# Mutating a nanobody against a YdhG-like protein

The target was a YdhG-like domain-containing protein from Actinomycetota.

Target sequence: MRMDKQAAALRDVLAKIDEMPDHERAMAERIHVIVTENIPEVVPKLMYGMPAYALNGKVVCFFQAASKFKTRYSTFGFEEQATLDDGAMWPTSFALTEMTAEVADRITSLVRKAVS

Starting nanobody, numbered sequentially along the chain: EVQLVESGGGVVQPGGSLRLSCAASGFAFSKHSMYWYRQAAGIERELIAAITTAGLAIYVDSVKGRFTISRDNSENTMYLQMNSLRAEDTGLYYCARYNPGDDGFGEVTLDDFSWGQGTLVTVSS

Predicted complex (target, then binder):
Amino acid sequence: MRMDKQAAALRDVLAKIDEMPDHERAMAERIHVIVTENIPEVVPKLMYGMPAYALNGKVVCFFQAASKFKTRYSTFGFEEQATLDDGAMWPTSFALTEMTAEVADRITSLVRKAVS
Amino acid sequence: EVQLVESGGGVVQPGGSLRLSCAASGFAFSKHSMYWYRQAAGIERELIAAITTAGLAIYVDSVKGRFTISRDNSENTMYLQMNSLRAEDTGLYYCARYNPGDDGFGEVTLDDFSWGQGTLVTVSS
Repeated sequence: MRMDKQAAALRDVLAKIDEMPDHERAMAERIHVIVTENIPEVVPKLMYGMPAYALNGKVVCFFQAASKFKTRYSTFGFEEQATLDDGAMWPTSFALTEMTAEVADRITSLVRKAVS
Repeated sequence: EVQLVESGGGVVQPGGSLRLSCAASGFAFSKHSMYWYRQAAGIERELIAAITTAGLAIYVDSVKGRFTISRDNSENTMYLQMNSLRAEDTGLYYCARYNPGDDGFGEVTLDDFSWGQGTLVTVSS
């Protein structure tokens, strides 16, 4: 019944996205599409009530809604296993206030790098 | 009062097609994601497809490529086009709407959804 567990996890992610205010919900939905289309084996799940995306049981990236966590901006972030290495220092967490085409393209590039 | 009414179920042979409808009333349909669930005999209801307010369709693996979810916000109606039906698709099909909790951190359960009565799909040779 592994499909039951993944279907339940997907339900939970979609429900929590559905709770978000319209602006944040649109960003979360766009990120969900980007991540699931670019990482075919990714499993959506909740991490501390946030949409998160796991590969081989380990979260790769997540979206933190500003309204739910009472922050000035939403966050798109990566966990330790994301292969974003670039010299001795690289960003792993990004503030989001708007999902423009340019932002979506940048997220797509990061997501592809994170699992390469 | 939230009301969800499924229709379009029936008996079909394997490989056949059906189109399900979910007529919604009592809420601002265009402001809610909508869900299709399926319940086979002896099993809990399970998610099979969802469609967001923006029309983004999301499917579980077992129905990808065979089922298409869609919505018409002007008619307050959600649809499920089911093609290439298999015996294992037999079950009671429900449309659902998620009802958010107060604090947003609560566990998601089936009791957090509003449900229709279901429409029966039987795939039999």

Every structure and binding outcome here came from computation, and none from measurement.

## 1. Tyr98→Val and Val108→Asp

The prediction for Tyr98→Val with Val108→Asp was strongly affinity-reducing relative to the starting nanobody, the first template. In the binder's CDR3 loop, Tyr98 had rested against target Ala15 and Glu19, hydrogen-bonding to the latter. Val108 had lain against target Arg11, Asp12 and Ala15, with a backbone hydrogen bond to Arg11.

The variant could not be placed reliably, so its contacts were unknown. Valine lacks tyrosine's reach and hydroxyl, and the new aspartate may have been repelled by target Asp12. Neither mutation was kept.

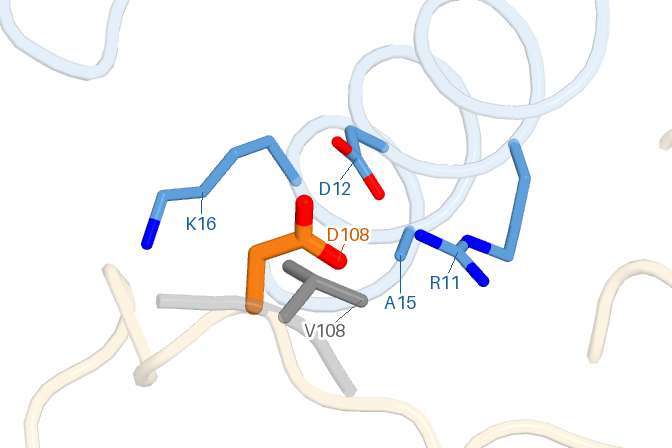
Val108→Asp, with the old side chain in gray, the new one in orange, and target Arg11, Asp12, Ala15 and Lys16 in blue. Only one of the repeated predictions is pictured each time, with dashes for its possible hydrogen bonds; the discussion ignores those that don't recur across predictions.

## 2. Thr52→Tyr and Gly104→Trp

Introduced into the template, Thr52→Tyr and Gly104→Trp were a predicted setback for binding. Thr52 in CDR2 had touched target Glu29, while Gly104 in CDR3 had made backbone hydrogen bonds to target Lys16 and Lys68. No dependable arrangement emerged for the variant. Either large ring may have been hard to accommodate, and the template stayed unchanged.

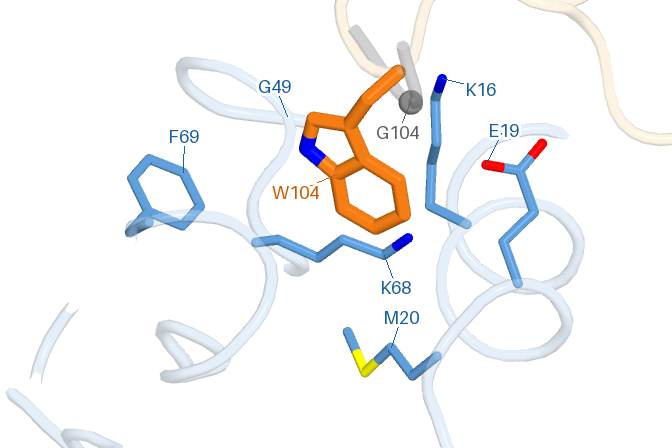
Gly104→Trp among target residues including Lys16, Glu19, Lys68 and Phe69.

## 3. Ser33→Thr and Tyr98→Leu

The variant carrying Ser33→Thr and Tyr98→Leu was predicted to bind far less tightly than the template. Ser33 in CDR1 had hydrogen-bonded to target Asp18, and binder Tyr98 to target Glu19. Threonine retains a hydroxyl, whereas leucine's side chain cannot hydrogen-bond. That cast suspicion on the loss of tyrosine, but the modelled complex was too uncertain to confirm it. Both mutations were dropped.

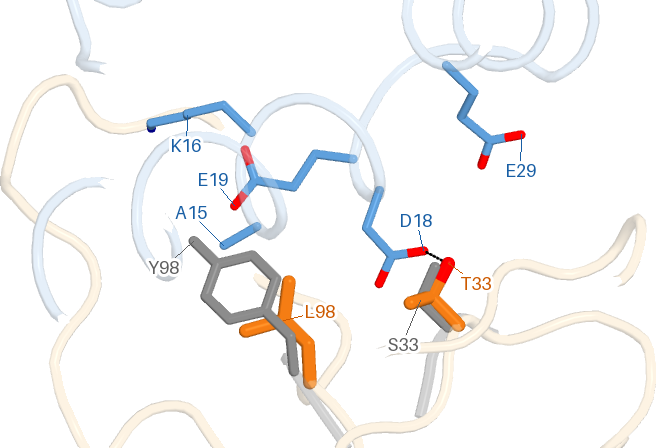
Tyr98→Leu and Ser33→Thr with target Ala15, Lys16, Asp18, Glu19 and Glu29.

## 4. Ala50→Val and Leu56→Arg

For Ala50→Val with Leu56→Arg, both in CDR2, the computed verdict was sharply affinity-reducing. Ala50 had only grazed target Leu14, and Leu56 had made a hydrophobic contact with target Val33. The variant's position remained unresolved. Arginine may have suited that nonpolar contact poorly, or valine may have crowded the space around it. The template was retained.

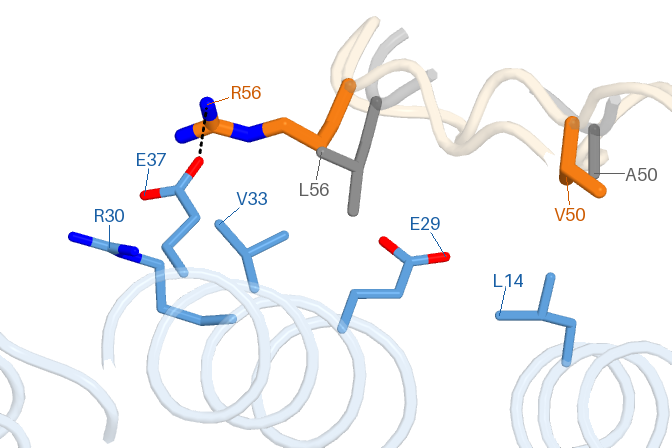
Leu56→Arg and Ala50→Val with target Leu14, Glu29, Arg30, Val33 and Glu37.

## 5. Tyr35→Ile and Gly101→Leu

In this binder, Tyr35→Ile and Gly101→Leu were a major setback for predicted binding. Tyr35 in CDR1 had leaned on target Leu14, while Gly101 in CDR3 had scarcely reached target Glu19. Without a trustworthy model of the variant, the cause stayed open. Isoleucine's branching close to the backbone and leucine's nonpolar bulk beside a glutamate were both candidates. Neither was carried forward.

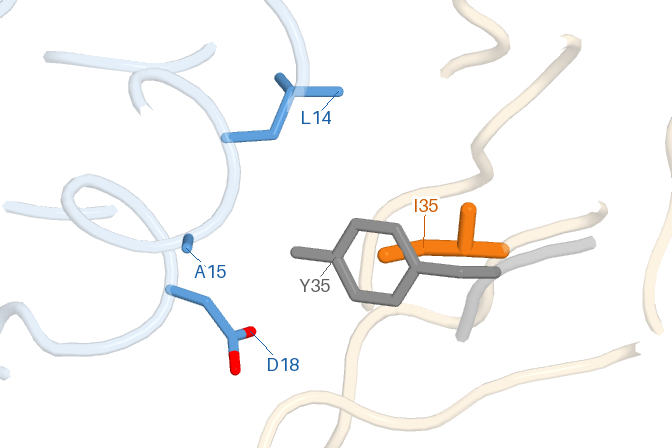
Tyr35→Ile with target Leu14, Ala15 and Asp18.

## 6. Ser33→Asp and Tyr98→Gln

With Ser33→Asp and Tyr98→Gln, the nanobody was expected to bind much more weakly than the template. The original side chains had hydrogen-bonded to target Asp18 and Glu19, respectively, and no new contacts could be assigned with confidence. Aspartate plausibly brought repulsion into this acidic patch, while glutamine offered polarity without tyrosine's flat surface. The pair was discarded.

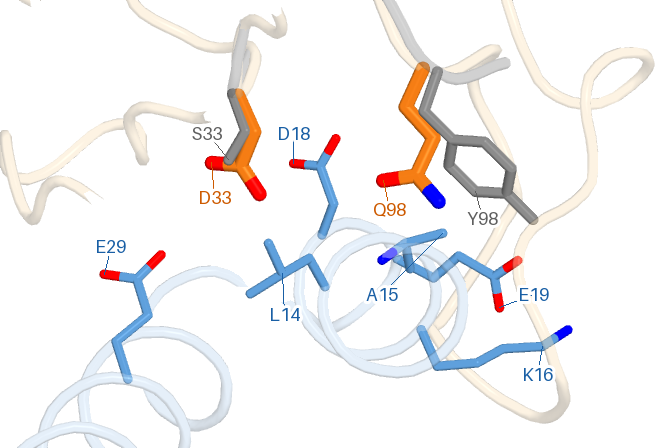
Tyr98→Gln and Ser33→Asp, overlaid on the template's pose, with target residues including Ala15, Asp18, Glu19 and Glu29.

## 7. Pro100→Lys and Gly101→His

The prediction for Pro100→Lys with Gly101→His, both in CDR3, was affinity-enhancing. Pro100 had rested on target Glu19. Lys100 preserved that contact, extended along target Asp18 and hydrogen-bonded to its backbone. His101 settled against target Glu19, which glycine had hardly touched.

A long, positive side chain probably suited these acidic residues, despite approaching the like charge of target Arg25, although the two mutations' contributions could not be separated. This variant became the template.

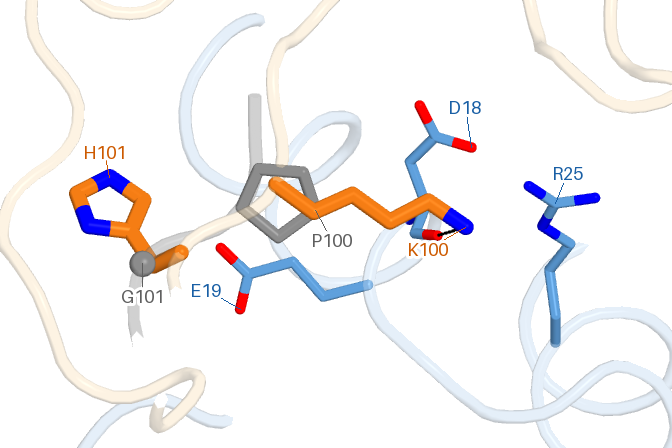
Pro100→Lys and Gly101→His with target Asp18, Glu19 and Arg25.

## 8. Tyr59→Met and Tyr98→Asp

Added to the new template, Tyr59→Met and Tyr98→Asp were a severe setback for modelled binding. Tyr59 in CDR2 had merely brushed target Leu10, whereas Tyr98 had engaged target Ala15 and Glu19. The variant had no reliable placement and was not kept. Valine, leucine, glutamine and now aspartate at binder position 98 had all accompanied large losses, suggesting that the tyrosine mattered, though it was never mutated alone.

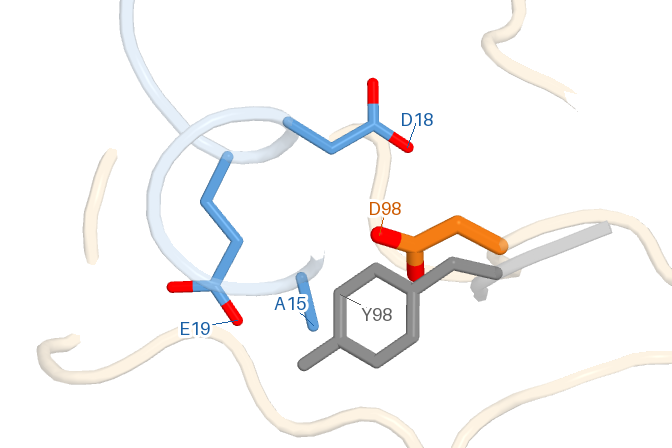
Tyr98→Asp, overlaid on the template's pose, with target Ala15, Asp18 and Glu19.

## 9. Tyr35→Met and Thr53→Val

The variant with Tyr35→Met and Thr53→Val was predicted to bind about as tightly as the template. Met35 made fainter contact with target Leu14 than tyrosine had. In CDR2, Val53 lay against target Arg25 but gave up threonine's hydrogen bond to it. Neither original interaction seemed essential in this setting, but with nothing gained, the template stood.

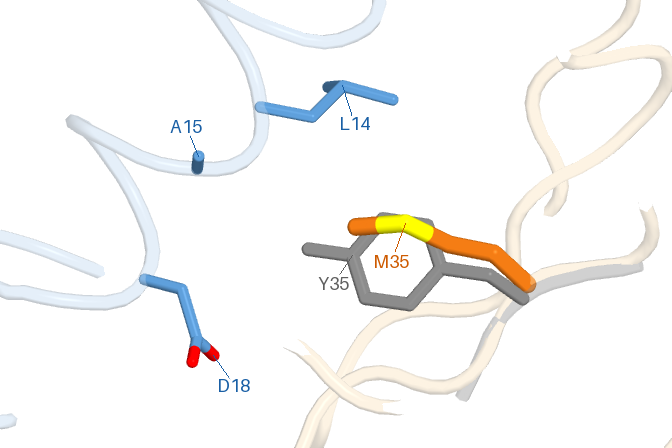
Tyr35→Met with target Leu14, Ala15 and Asp18.

## 10. Ser33→His and Ala50→Leu

The computed effect of Ser33→His with Ala50→Leu was affinity-reducing. In place of serine's bond to target Asp18, His33 hydrogen-bonded to target Glu29 and the backbone of Leu14, and touched target Ile17 and Asp18. Leu50 met target Leu14 more fully than alanine had.

Elsewhere, binder Tyr35 lost contact with target Leu14, and binder Ile58 with target His32. The contacts did not clearly explain the outcome, though burying a polar ring or crowding position 50 may have carried a cost. Both mutations were set aside.

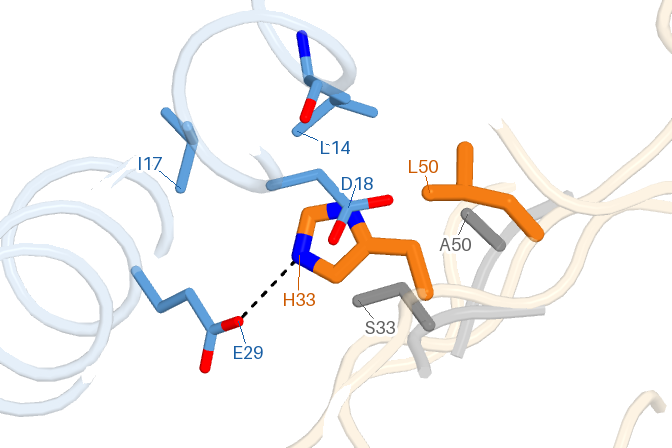
Ser33→His and Ala50→Leu with target Leu14, Ile17, Asp18 and Glu29.

## 11. Leu56→Ala and Gly106→Pro

Introduced together, Leu56→Ala and Gly106→Pro set predicted binding back. Leu56 had covered target Glu29 and Val33, but alanine only skimmed the valine. In CDR3, Pro106 lost glycine's backbone hydrogen bond to target Lys16, perhaps because proline restricts backbone shape. Hydrogen bonds from binder Ser33 to target Asp18 and from binder Gly104 to target Lys16 also disappeared. The template was unchanged.

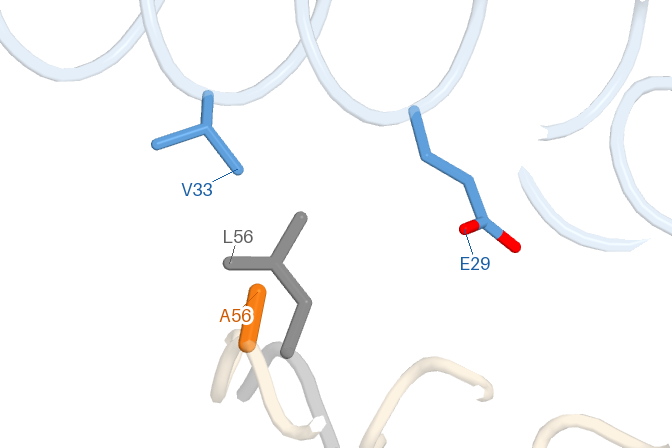
Leu56→Ala with target Glu29 and Val33.

## 12. His101→Ser and Phe105→Asp

Carrying His101→Ser and Phe105→Asp, the variant was expected to hold the target roughly as well as the template did. These CDR3 positions had touched target Glu19 and Lys68, respectively, and neither replacement found a lasting partner. Both contacts therefore looked dispensable, hinting that Lys100 had supplied more of the gain in variant 7. Neither mutation was adopted.

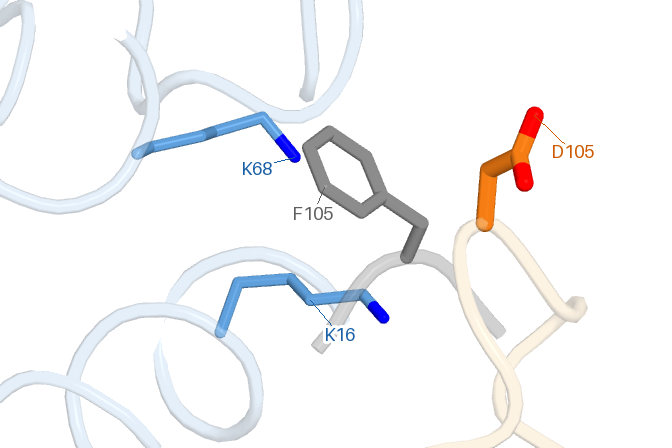
Phe105→Asp with target Lys16 and Lys68.

## 13. His101→Lys and Gly104→His

The prediction for His101→Lys with Gly104→His was affinity-neutral. Lys101 had only marginal contact with target Glu19, less than histidine had. His104 kept glycine's backbone bonds to target Lys16 and Lys68, lay along Lys68 and added a hydrogen bond to target Glu19. Such polar contacts compete with water, which may explain why they brought no net benefit. The template remained in place.

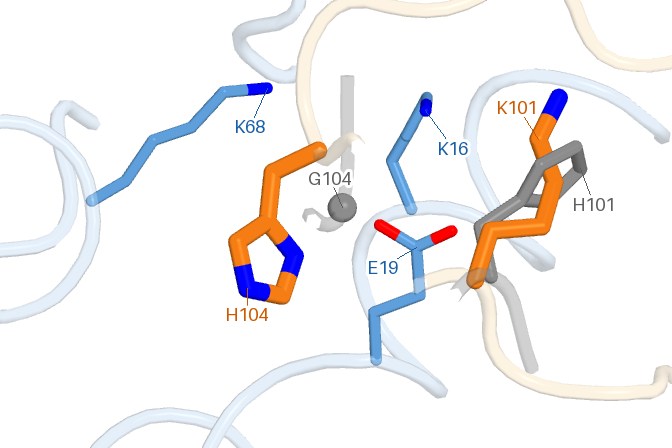
Gly104→His and His101→Lys with target Lys16, Glu19 and Lys68.

## 14. Ser33→Phe and Phe105→Thr

Introduced into the template, Ser33→Phe and Phe105→Thr were a large improvement for predicted binding. Where serine had bonded to target Asp18, Phe33 nestled among target Leu14, Ile17, Asp18, Arg25 and Glu29, with a backbone hydrogen bond to Asp18. Thr105 gave up phenylalanine's contact with target Lys68.

Binder Tyr35 exchanged its contact with target Leu14 for a hydrogen bond to target Asp18, and binder Thr52 gained one to target Glu29. Binder Ile58 parted from target His32, and binder Gly104 lost its bond to target Lys16.

Phe33 was the likelier source of the gain, though it was not tested alone. Its ring appeared to fill a hollow lined by hydrophobic residues and the carbon stems of charged ones. Both mutations entered the template.

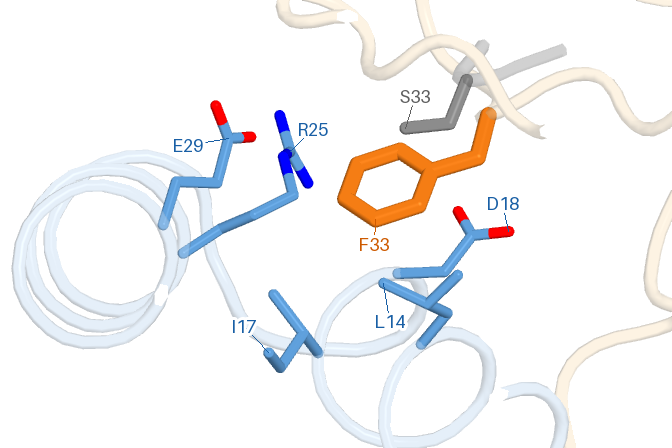
Ser33→Phe with target Leu14, Ile17, Asp18, Arg25 and Glu29.

## 15. Phe33→Pro and Phe113→Met

The variant combining Phe33→Pro and Phe113→Met was predicted to bind less tightly than this template. Pro33 still touched target Asp18 and Arg25 but no longer reached Leu14, Ile17 or Glu29. In CDR3, Met113 did not sustain phenylalanine's contact with target Arg11.

The nanobody shifted, restoring the contacts of its Tyr35 and Ile58 with target Leu14 and His32. However, binder Tyr37 left target Arg11, and binder Val108 and Thr52 lost their hydrogen bonds to target Arg11 and Glu29. Either aromatic ring may have helped seat the binder, and both were retained.

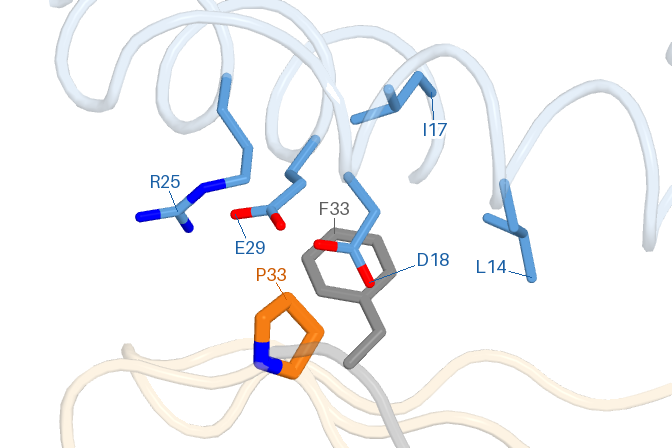
Phe33→Pro with target Leu14, Ile17, Asp18, Arg25 and Glu29.

## 16. Phe33→Asn and Leu56→Lys

For Phe33→Asn with Leu56→Lys, the computed verdict was strongly affinity-reducing. Asn33 touched target Asp18 and hydrogen-bonded to target Glu29, but lost the ring's contacts with target Leu14, Ile17 and Arg25. Lys56 kept little of leucine's contact with target Val33.

Binder Tyr35 and Tyr98 gained contacts with target Leu14 and Asp18, respectively, while binder Thr52 lost its bond to target Glu29. The new interactions apparently could not replace the lost hydrophobic surface, and the template stood.

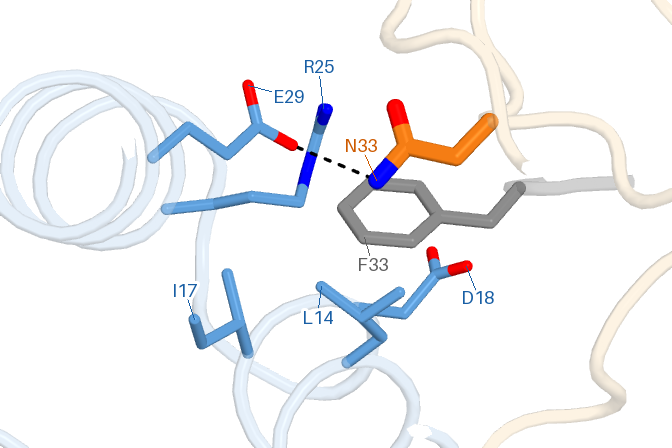
Phe33→Asn with target Leu14, Ile17, Asp18, Arg25 and Glu29.

## The resulting design and what the predictions favored

The best design was variant 14, carrying Ser33→Phe, Pro100→Lys, Gly101→His and Phe105→Thr. It was predicted to bind far better than the starting nanobody, and its interface was modelled with confidence.

Final sequence: EVQLVESGGGVVQPGGSLRLSCAASGFAFSKHFMYWYRQAAGIERELIAAITTAGLAIYVDSVKGRFTISRDNSENTMYLQMNSLRAEDTGLYYCARYNKHDDGTGEVTLDDFSWGQGTLVTVSS

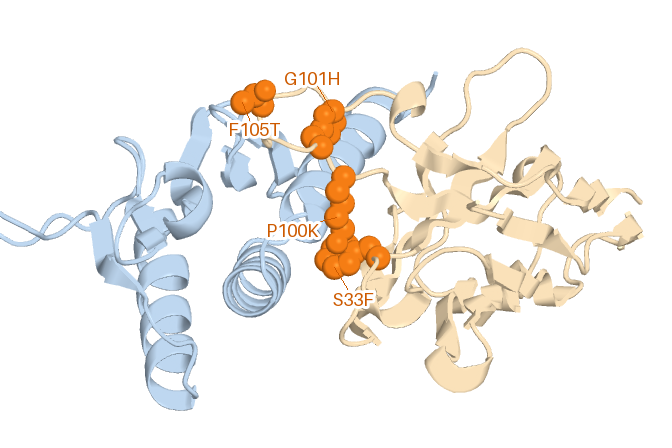
The final complex, with the target in pale blue, the binder in pale orange and the side chains changed from the start as orange spheres.

Against this helical surface, the predictions favored hydrophobic contacts combined with polar partners for the acidic residues. Because mutations came in pairs, each positional preference remained an inference. Binder position 33 did best with phenylalanine, reaching target Leu14 and Ile17. Tyrosine was favored at 98, over target Ala15 and Glu19, and leucine at 56, against target Val33. Lysine suited position 100, forming a salt bridge with target Asp18 in the final model, where binder Tyr35 and Thr52 hydrogen-bonded to target Asp18 and Glu29.

Binder Tyr37, Leu47, Val108 and Phe113 gathered around target Arg11, and binder Ile58 covered target Leu10 and Leu14. Of these, only Val108 and Phe113 were mutated, both in variants with weaker predicted binding. Positions 101 and 105 accepted quite different side chains.

The predictions argued against replacing binder Tyr98, shortening or charging Leu56, enlarging Ala50, putting proline at 106, or trading Phe33 for a smaller or polar residue. They favored side chains that matched the local shape and chemistry, and extra hydrogen bonds alone did not ensure a gain.